Engineer: The target is a GAF domain-containing protein from an unclassified Variovorax: MGLPRTLQTLSSILDAEGPSNGLAFLNEGVLHRYSAIYRLSGLTLKNVLLHDKAGKLRPEYLAAIPFDSSYCQFVVRDGQFRTDNSAADTRLRGYSYPSIALSYHSVPILNPSGEIWGTLSHFDTAALPLPDDEFALLKGAAPLLASFLVEP

The starting nanobody, numbered sequentially along its chain, is: QVQLQESGGGLVQAGGSLRLSCAASGTLRIVFLMGWYRQAPGKERELVAGISSGGRTDYADSVKGRFTISRDNAKNTVYLQMNSLKPEDTAVYYCAVEILSLRRVGKSNIYWGQGTQVTVSS

Co-folded model of the target and the binder:
Amino acid sequence: MGLPRTLQTLSSILDAEGPSNGLAFLNEGVLHRYSAIYRLSGLTLKNVLLHDKAGKLRPEYLAAIPFDSSYCQFVVRDGQFRTDNSAADTRLRGYSYPSIALSYHSVPILNPSGEIWGTLSHFDTAALPLPDDEFALLKGAAPLLASFLVEP
Amino acid sequence: QVQLQESGGGLVQAGGSLRLSCAASGTLRIVFLMGWYRQAPGKERELVAGISSGGRTDYADSVKGRFTISRDNAKNTVYLQMNSLKPEDTAVYYCAVEILSLRRVGKSNIYWGQGTQVTVSS
């Protein structure tokens, strides 16, 4: 019997235990191996936090990702981005993206001026769906995490 | 704002070649997609070729093997090399540039050039 999957529960975890444990809570409810926070610094996505369900050391290729070969391009263009299987996603034809991550569901983290600071995502090398309720939780989670990560 | 400067059109005999260029200038944050469209008299505007910031290309079937798109990211300029031109290629060619906004996520703008005439005589 897990904790309720609500923003109130997430907020309590963030206040008591910090953003790493908040990210772990978000990951517990989904099949995806990774949940991550990336910061857009210049034109590079730099990993700020990673939860790995398998508990392994972060692979080097997840440490930094160029913007123009990242899924963040589509988050910026569309306001969010979801794919259960990028290999089968015809919307991605003609674009560069990290094809090793077949599933990716992400929302922007914004600074107080409304400019993109980074992304909050669930992703996996396997093709996996994300339930709509968990994506809604992810969308609500981004501003809560922003208050811990983004300087005023 | 964003300005597009197109060049390279003109009159050419069938079988000939032309090279179009389009330089984007102004407030350029992230130039995401650059491309060329064309519109012949009485027809709808159609995609000719596109190239993403990462260099992936897409071509209309009617120009594959004859046209090559490329871009210079440092100059924010896109080029269309048109070989083996046919009278059916006669059209006004428009440069198009999509620019992403980091300030307003979920909003992007497509900017269009004024168009350059390409006429291929038989």

Analyst: All structures and effects on binding here come from computational predictions, not measurements.

Engineer: What does Ser52Met/Leu102Ile do to the nanobody?

Analyst: Computed binding goes down, with no reliable pose. Ser52 in CDR2 only grazes target residues Gly94 to Ser96. Leu102 in CDR3 packs against the target's Leu40, Val76 and Ile116 and shares a backbone hydrogen bond with Ile116. Isoleucine's earlier branching may disturb that fit, or methionine may crowd CDR2.

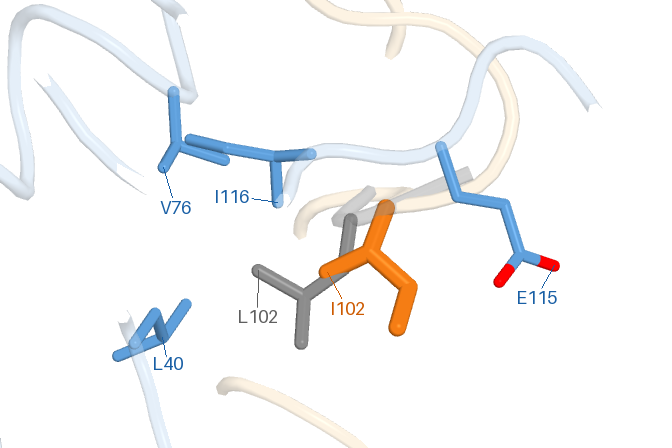
Leu102Ile beside target Leu40, Val76, Glu115 and Ile116, with the old side chain gray, the new one orange and the target's residues blue. In every panel, a dashed line is a polar contact in that particular model; the text follows the consensus of the predictions, so the two can differ.

Engineer: And Arg29Tyr/Phe32Glu, in CDR1?

Analyst: It scores far below the starting design and has no trustworthy pose. Arg29 forms a salt bridge with target Glu115, which tyrosine cannot do. Phe32 rests against target Gln73, Phe74 and Tyr95, a largely aromatic patch that probably suits a charged glutamate poorly. Either mutation could be responsible.

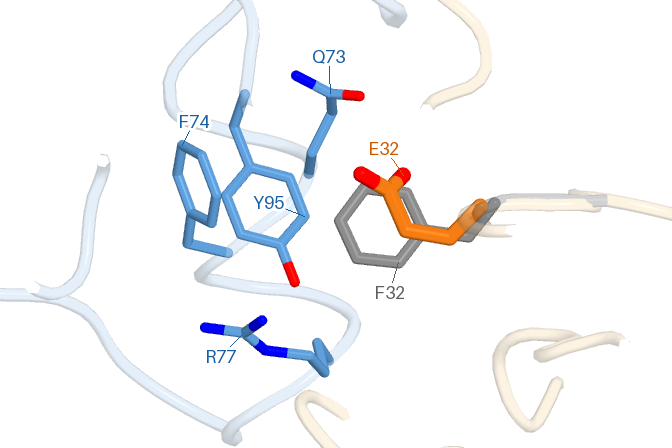
Phe32Glu overlaid on the starting pose, near target Gln73, Phe74, Arg77 and Tyr95.

Engineer: How does Gly106Tyr fare in CDR3?

Analyst: It is predicted to diminish binding sharply, leaving the pose uncertain. Gly106 makes a backbone hydrogen bond with Val76 in a target helix. Glycine allows close approach and unusual backbone angles, and tyrosine may prevent either.

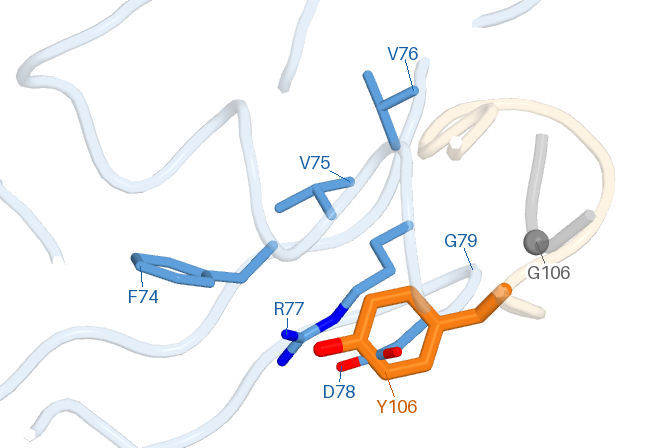
Gly106Tyr overlaid on the starting pose, beside target residues Phe74 to Gly79.

Engineer: What about Gly106Arg/Lys107Tyr?

Analyst: This mutant underperforms badly in silico, with no dependable pose. Lys107 only brushes target Val76 and Arg77. Losing the glycine that bonds to Val76 again looks costly, though the tyrosine may contribute.

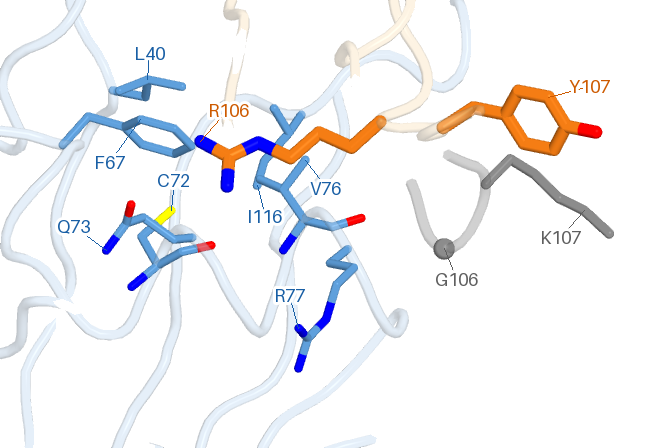
Gly106Arg/Lys107Tyr overlaid on the starting pose, with target residues including Gln73, Val76 and Arg77.

Engineer: What happens with Leu33Phe/Arg56Lys?

Analyst: Computed binding goes up greatly, and this mutant becomes the current lead. Leu33 in CDR1 hardly reaches target Tyr95, whereas Phe33 packs against it. In CDR2, Arg56 contacts the target's Tyr95 and Ser96 and hydrogen-bonds to the Tyr95 backbone. Lys56 gives up that bond and lies against Gly94 and Tyr95. The nanobody's Ser52 now packs on Tyr95 too. Enclosing that ring more snugly plausibly explains the gain, but neither mutation can be credited alone.

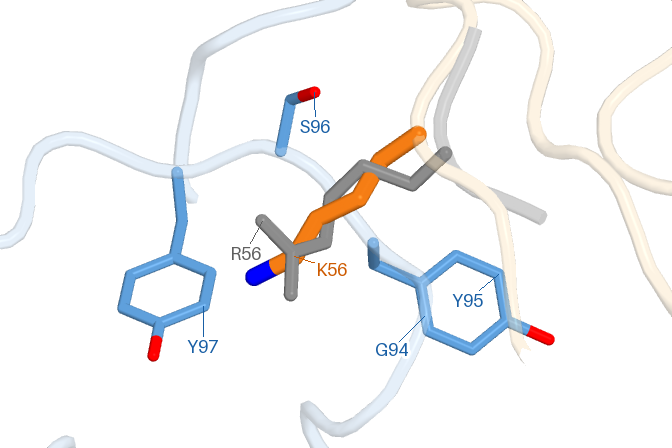
Arg56Lys beside target Gly94, Tyr95, Ser96 and Tyr97.

Engineer: With those carried forward, what does Lys107Ile do?

Analyst: It is expected to be a much weaker binder, and its pose is unresolved. Lys107 scarcely meets target Val76 and Arg77, so its contacts don't explain this. A β-branched residue beside the nanobody's Gly106 might strain the loop.

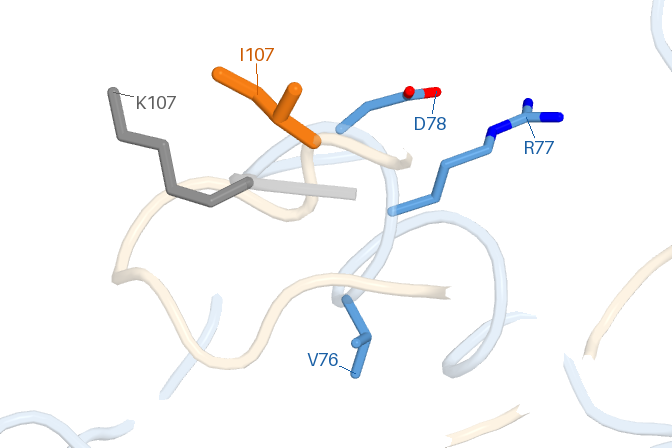
Lys107Ile overlaid on the current lead's pose, near target Val76, Arg77 and Asp78.

Engineer: And Glu98Asp, in CDR3?

Analyst: It scores far below the current lead, without a credible pose. Glu98 packs against target Arg77. Aspartate keeps the negative charge but is one carbon shorter, which suggests that reach matters here.

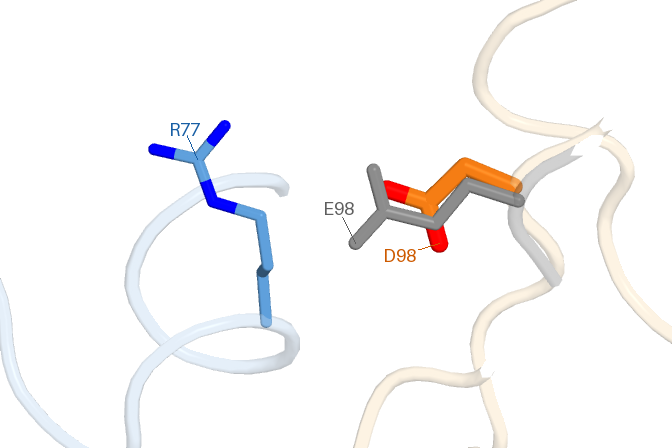
Glu98Asp beside target Arg77.

Engineer: How does Phe32Met/Gly106Val compare?

Analyst: Computed binding goes down steeply, and no convincing pose emerges. In the current lead, Phe32 touches target Gln73, Phe74, Arg77 and Tyr95. Methionine is hydrophobic but lacks the flat ring, while valine adds bulk where Gly106 bonds to target Val76. Both could hurt.

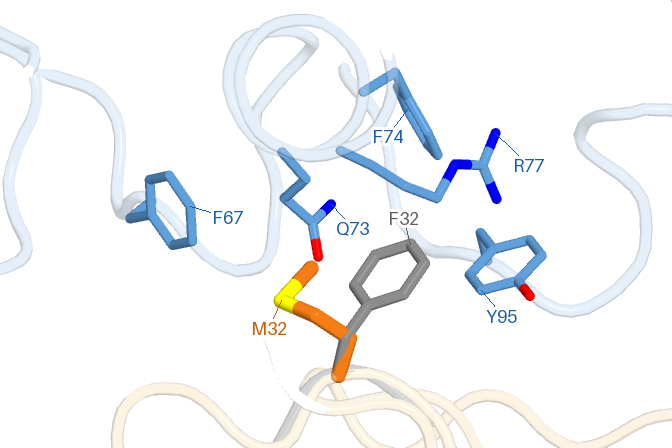
Phe32Met overlaid on the current lead's pose, among target Phe67, Gln73, Phe74, Arg77 and Tyr95.

Engineer: What about Arg29Ser?

Analyst: It is predicted to boost binding, so it joins Leu33Phe/Arg56Lys in the current lead. The starting salt bridge to target Glu115 is already absent before this mutation, and neither Arg29 nor Ser29 holds a steady contact. The contacts therefore don't account for the gain.

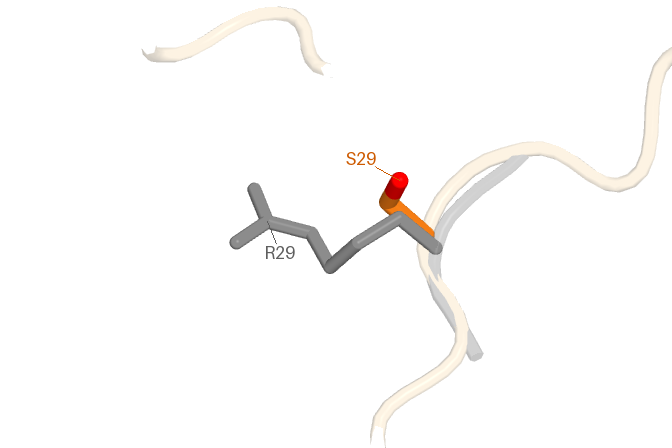
Arg29Ser, with no target residue close enough to draw.

Engineer: What does Ile30Phe/Ser101Asn do?

Analyst: It scores about level with the current lead, which stays. Ile30 in CDR1 packs on target Phe67, and Phe30 also reaches Leu43 and Asp68. Position 101 in CDR3 only skims target Val76 with either side chain. Meanwhile, the nanobody's Leu102 loses its packing on target Leu40 and Ile116, perhaps offsetting the added contact.

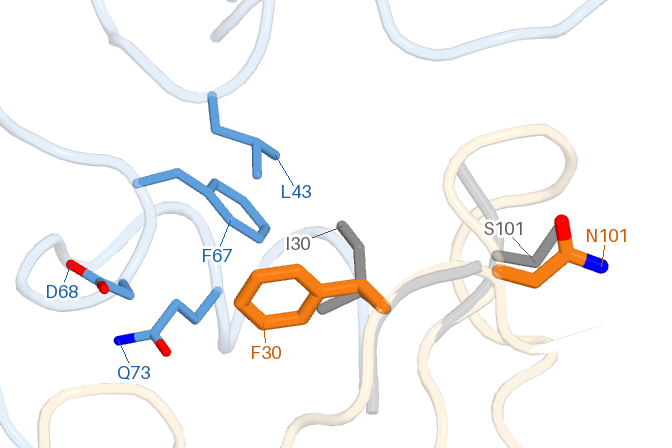
Ile30Phe/Ser101Asn, with target Leu43, Phe67, Asp68 and Gln73.

Engineer: And Ile30Phe alone?

Analyst: Computed binding is essentially unchanged. The ring again spans target Leu43, Phe67 and Asp68. The nanobody's Leu102 picks up Phe67, but its Leu100 loses that contact and its Glu98 no longer packs on target Arg77. The larger side chain seems to redistribute packing without improving it.

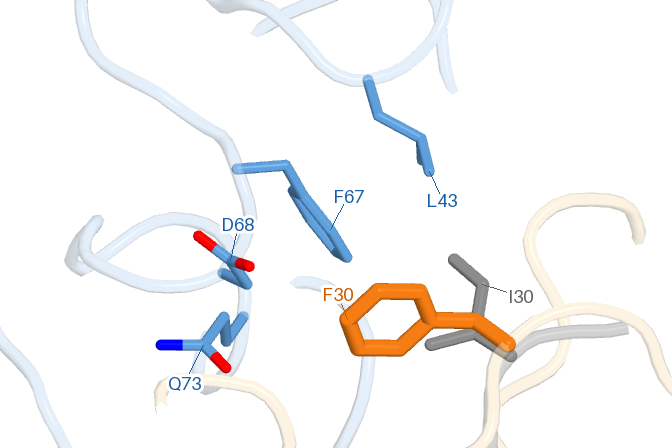
Ile30Phe beside target Leu43, Phe67, Asp68 and Gln73.

Engineer: How about Tyr59Asn, in CDR2?

Analyst: It performs about the same in silico and is not kept. The backbone of Tyr59 hydrogen-bonds to target Arg93, whereas Asn59 makes no lasting contact. That bond appears dispensable.

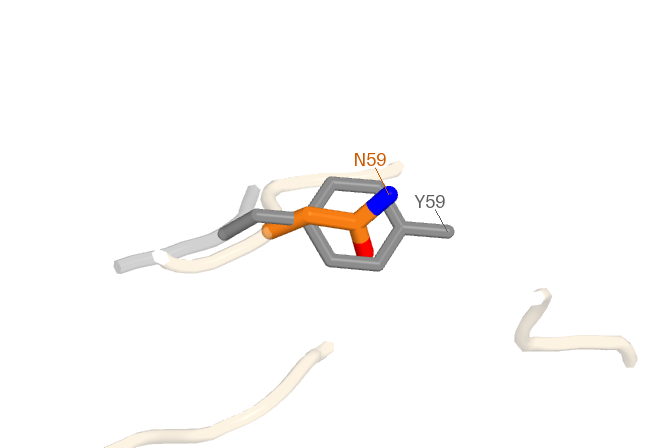
Tyr59Asn, with no target residue close enough to draw.

Engineer: What comes of Ile30Asn/Phe32Leu?

Analyst: This is expected to be a far weaker binder. Polar Asn30 gives up target Phe67 and merely grazes Leu43. Leu32 keeps target Gln73 and Tyr95 but loses Phe74 and Arg77. In CDR3, Glu98 comes off target Arg77 and Val105 off Gly79. New contacts from the nanobody's Ser52 to target Ser96, and from Leu100 to Gln73, apparently cannot make up for the thinner CDR1 packing.

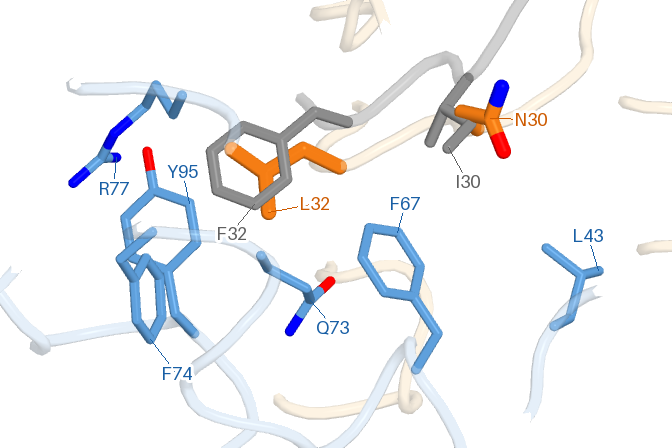
Ile30Asn/Phe32Leu among target Leu43, Phe67, Gln73, Phe74, Arg77 and Tyr95.

Engineer: What does Lys107Ile do now that Ser29 is in place?

Analyst: It scores below the current lead, though the drop is smaller than before. Lys107 lightly touches target Arg77, and Ile107 brushes both Val76 and Arg77. The nanobody's Glu98 loses its packing on Arg77, but that also happens with Ile30Phe at no predicted cost, so the cause remains unclear.

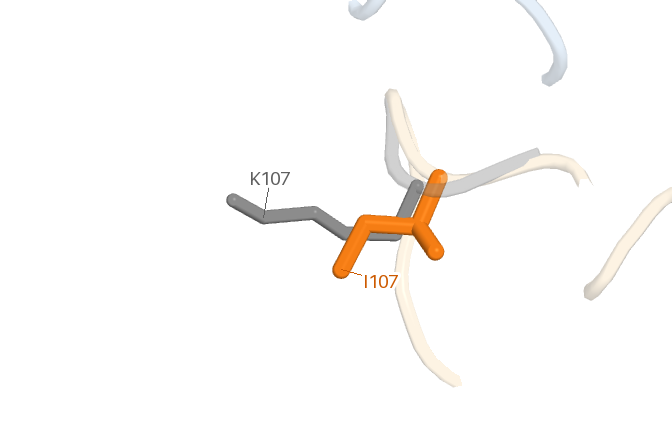
Lys107Ile, with no target residue close enough to draw.

Engineer: And Ile30Phe/Ile110Val?

Analyst: Computed binding holds about steady, so the current lead stays. Phe30 again adds target Leu43 and Asp68 to Phe67, while the nanobody's Leu102 slips off target Leu40. Position 110 in CDR3 has no consistent contact as isoleucine or valine.

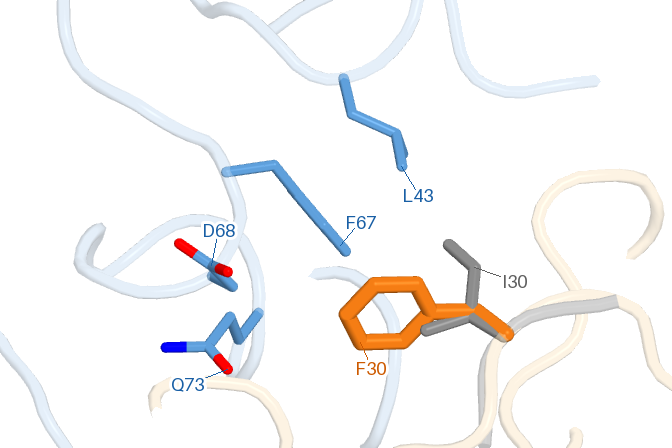
Ile30Phe beside target Leu43, Phe67, Asp68 and Gln73.

Engineer: Which design is best overall?

Analyst: The one carrying Arg29Ser/Leu33Phe/Arg56Lys, which far outperforms the starting design in silico and has a confidently predicted interface: QVQLQESGGGLVQAGGSLRLSCAASGTLSIVFFMGWYRQAPGKERELVAGISSGGKTDYADSVKGRFTISRDNAKNTVYLQMNSLKPEDTAVYYCAVEILSLRRVGKSNIYWGQGTQVTVSS

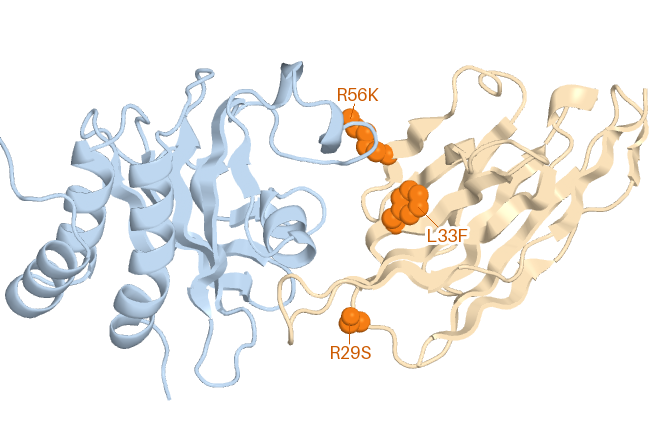
The whole final complex, with the target pale blue, the nanobody pale orange and the side chains that differ from the start as orange spheres.

Engineer: What does this target want from a binder?

Analyst: The predictions favor hydrophobic packing around the target's Gln73 to Arg77 helix and the neighboring Tyr95 loop. In CDR1, that means isoleucine or phenylalanine at 30 against target Phe67, and probably an aromatic ring at 32, although Phe32 is never mutated alone. Phe33 and Lys56 are favored as a pair, with Ser52 alongside them at target Tyr95. Serine is preferred to arginine at 29, and the nanobody's Asp58 forms a salt bridge with target Arg93.

In CDR3, Leu100, Leu102 and Val105 supply aliphatic side chains around target Val76, with Leu102 and Gly106 making backbone hydrogen bonds to target Ile116 and Val76 respectively. The predictions favor keeping Glu98 at full length against target Arg77, and they argue against replacing Gly106, putting isoleucine at 107, or making positions 30 and 32 smaller or more polar.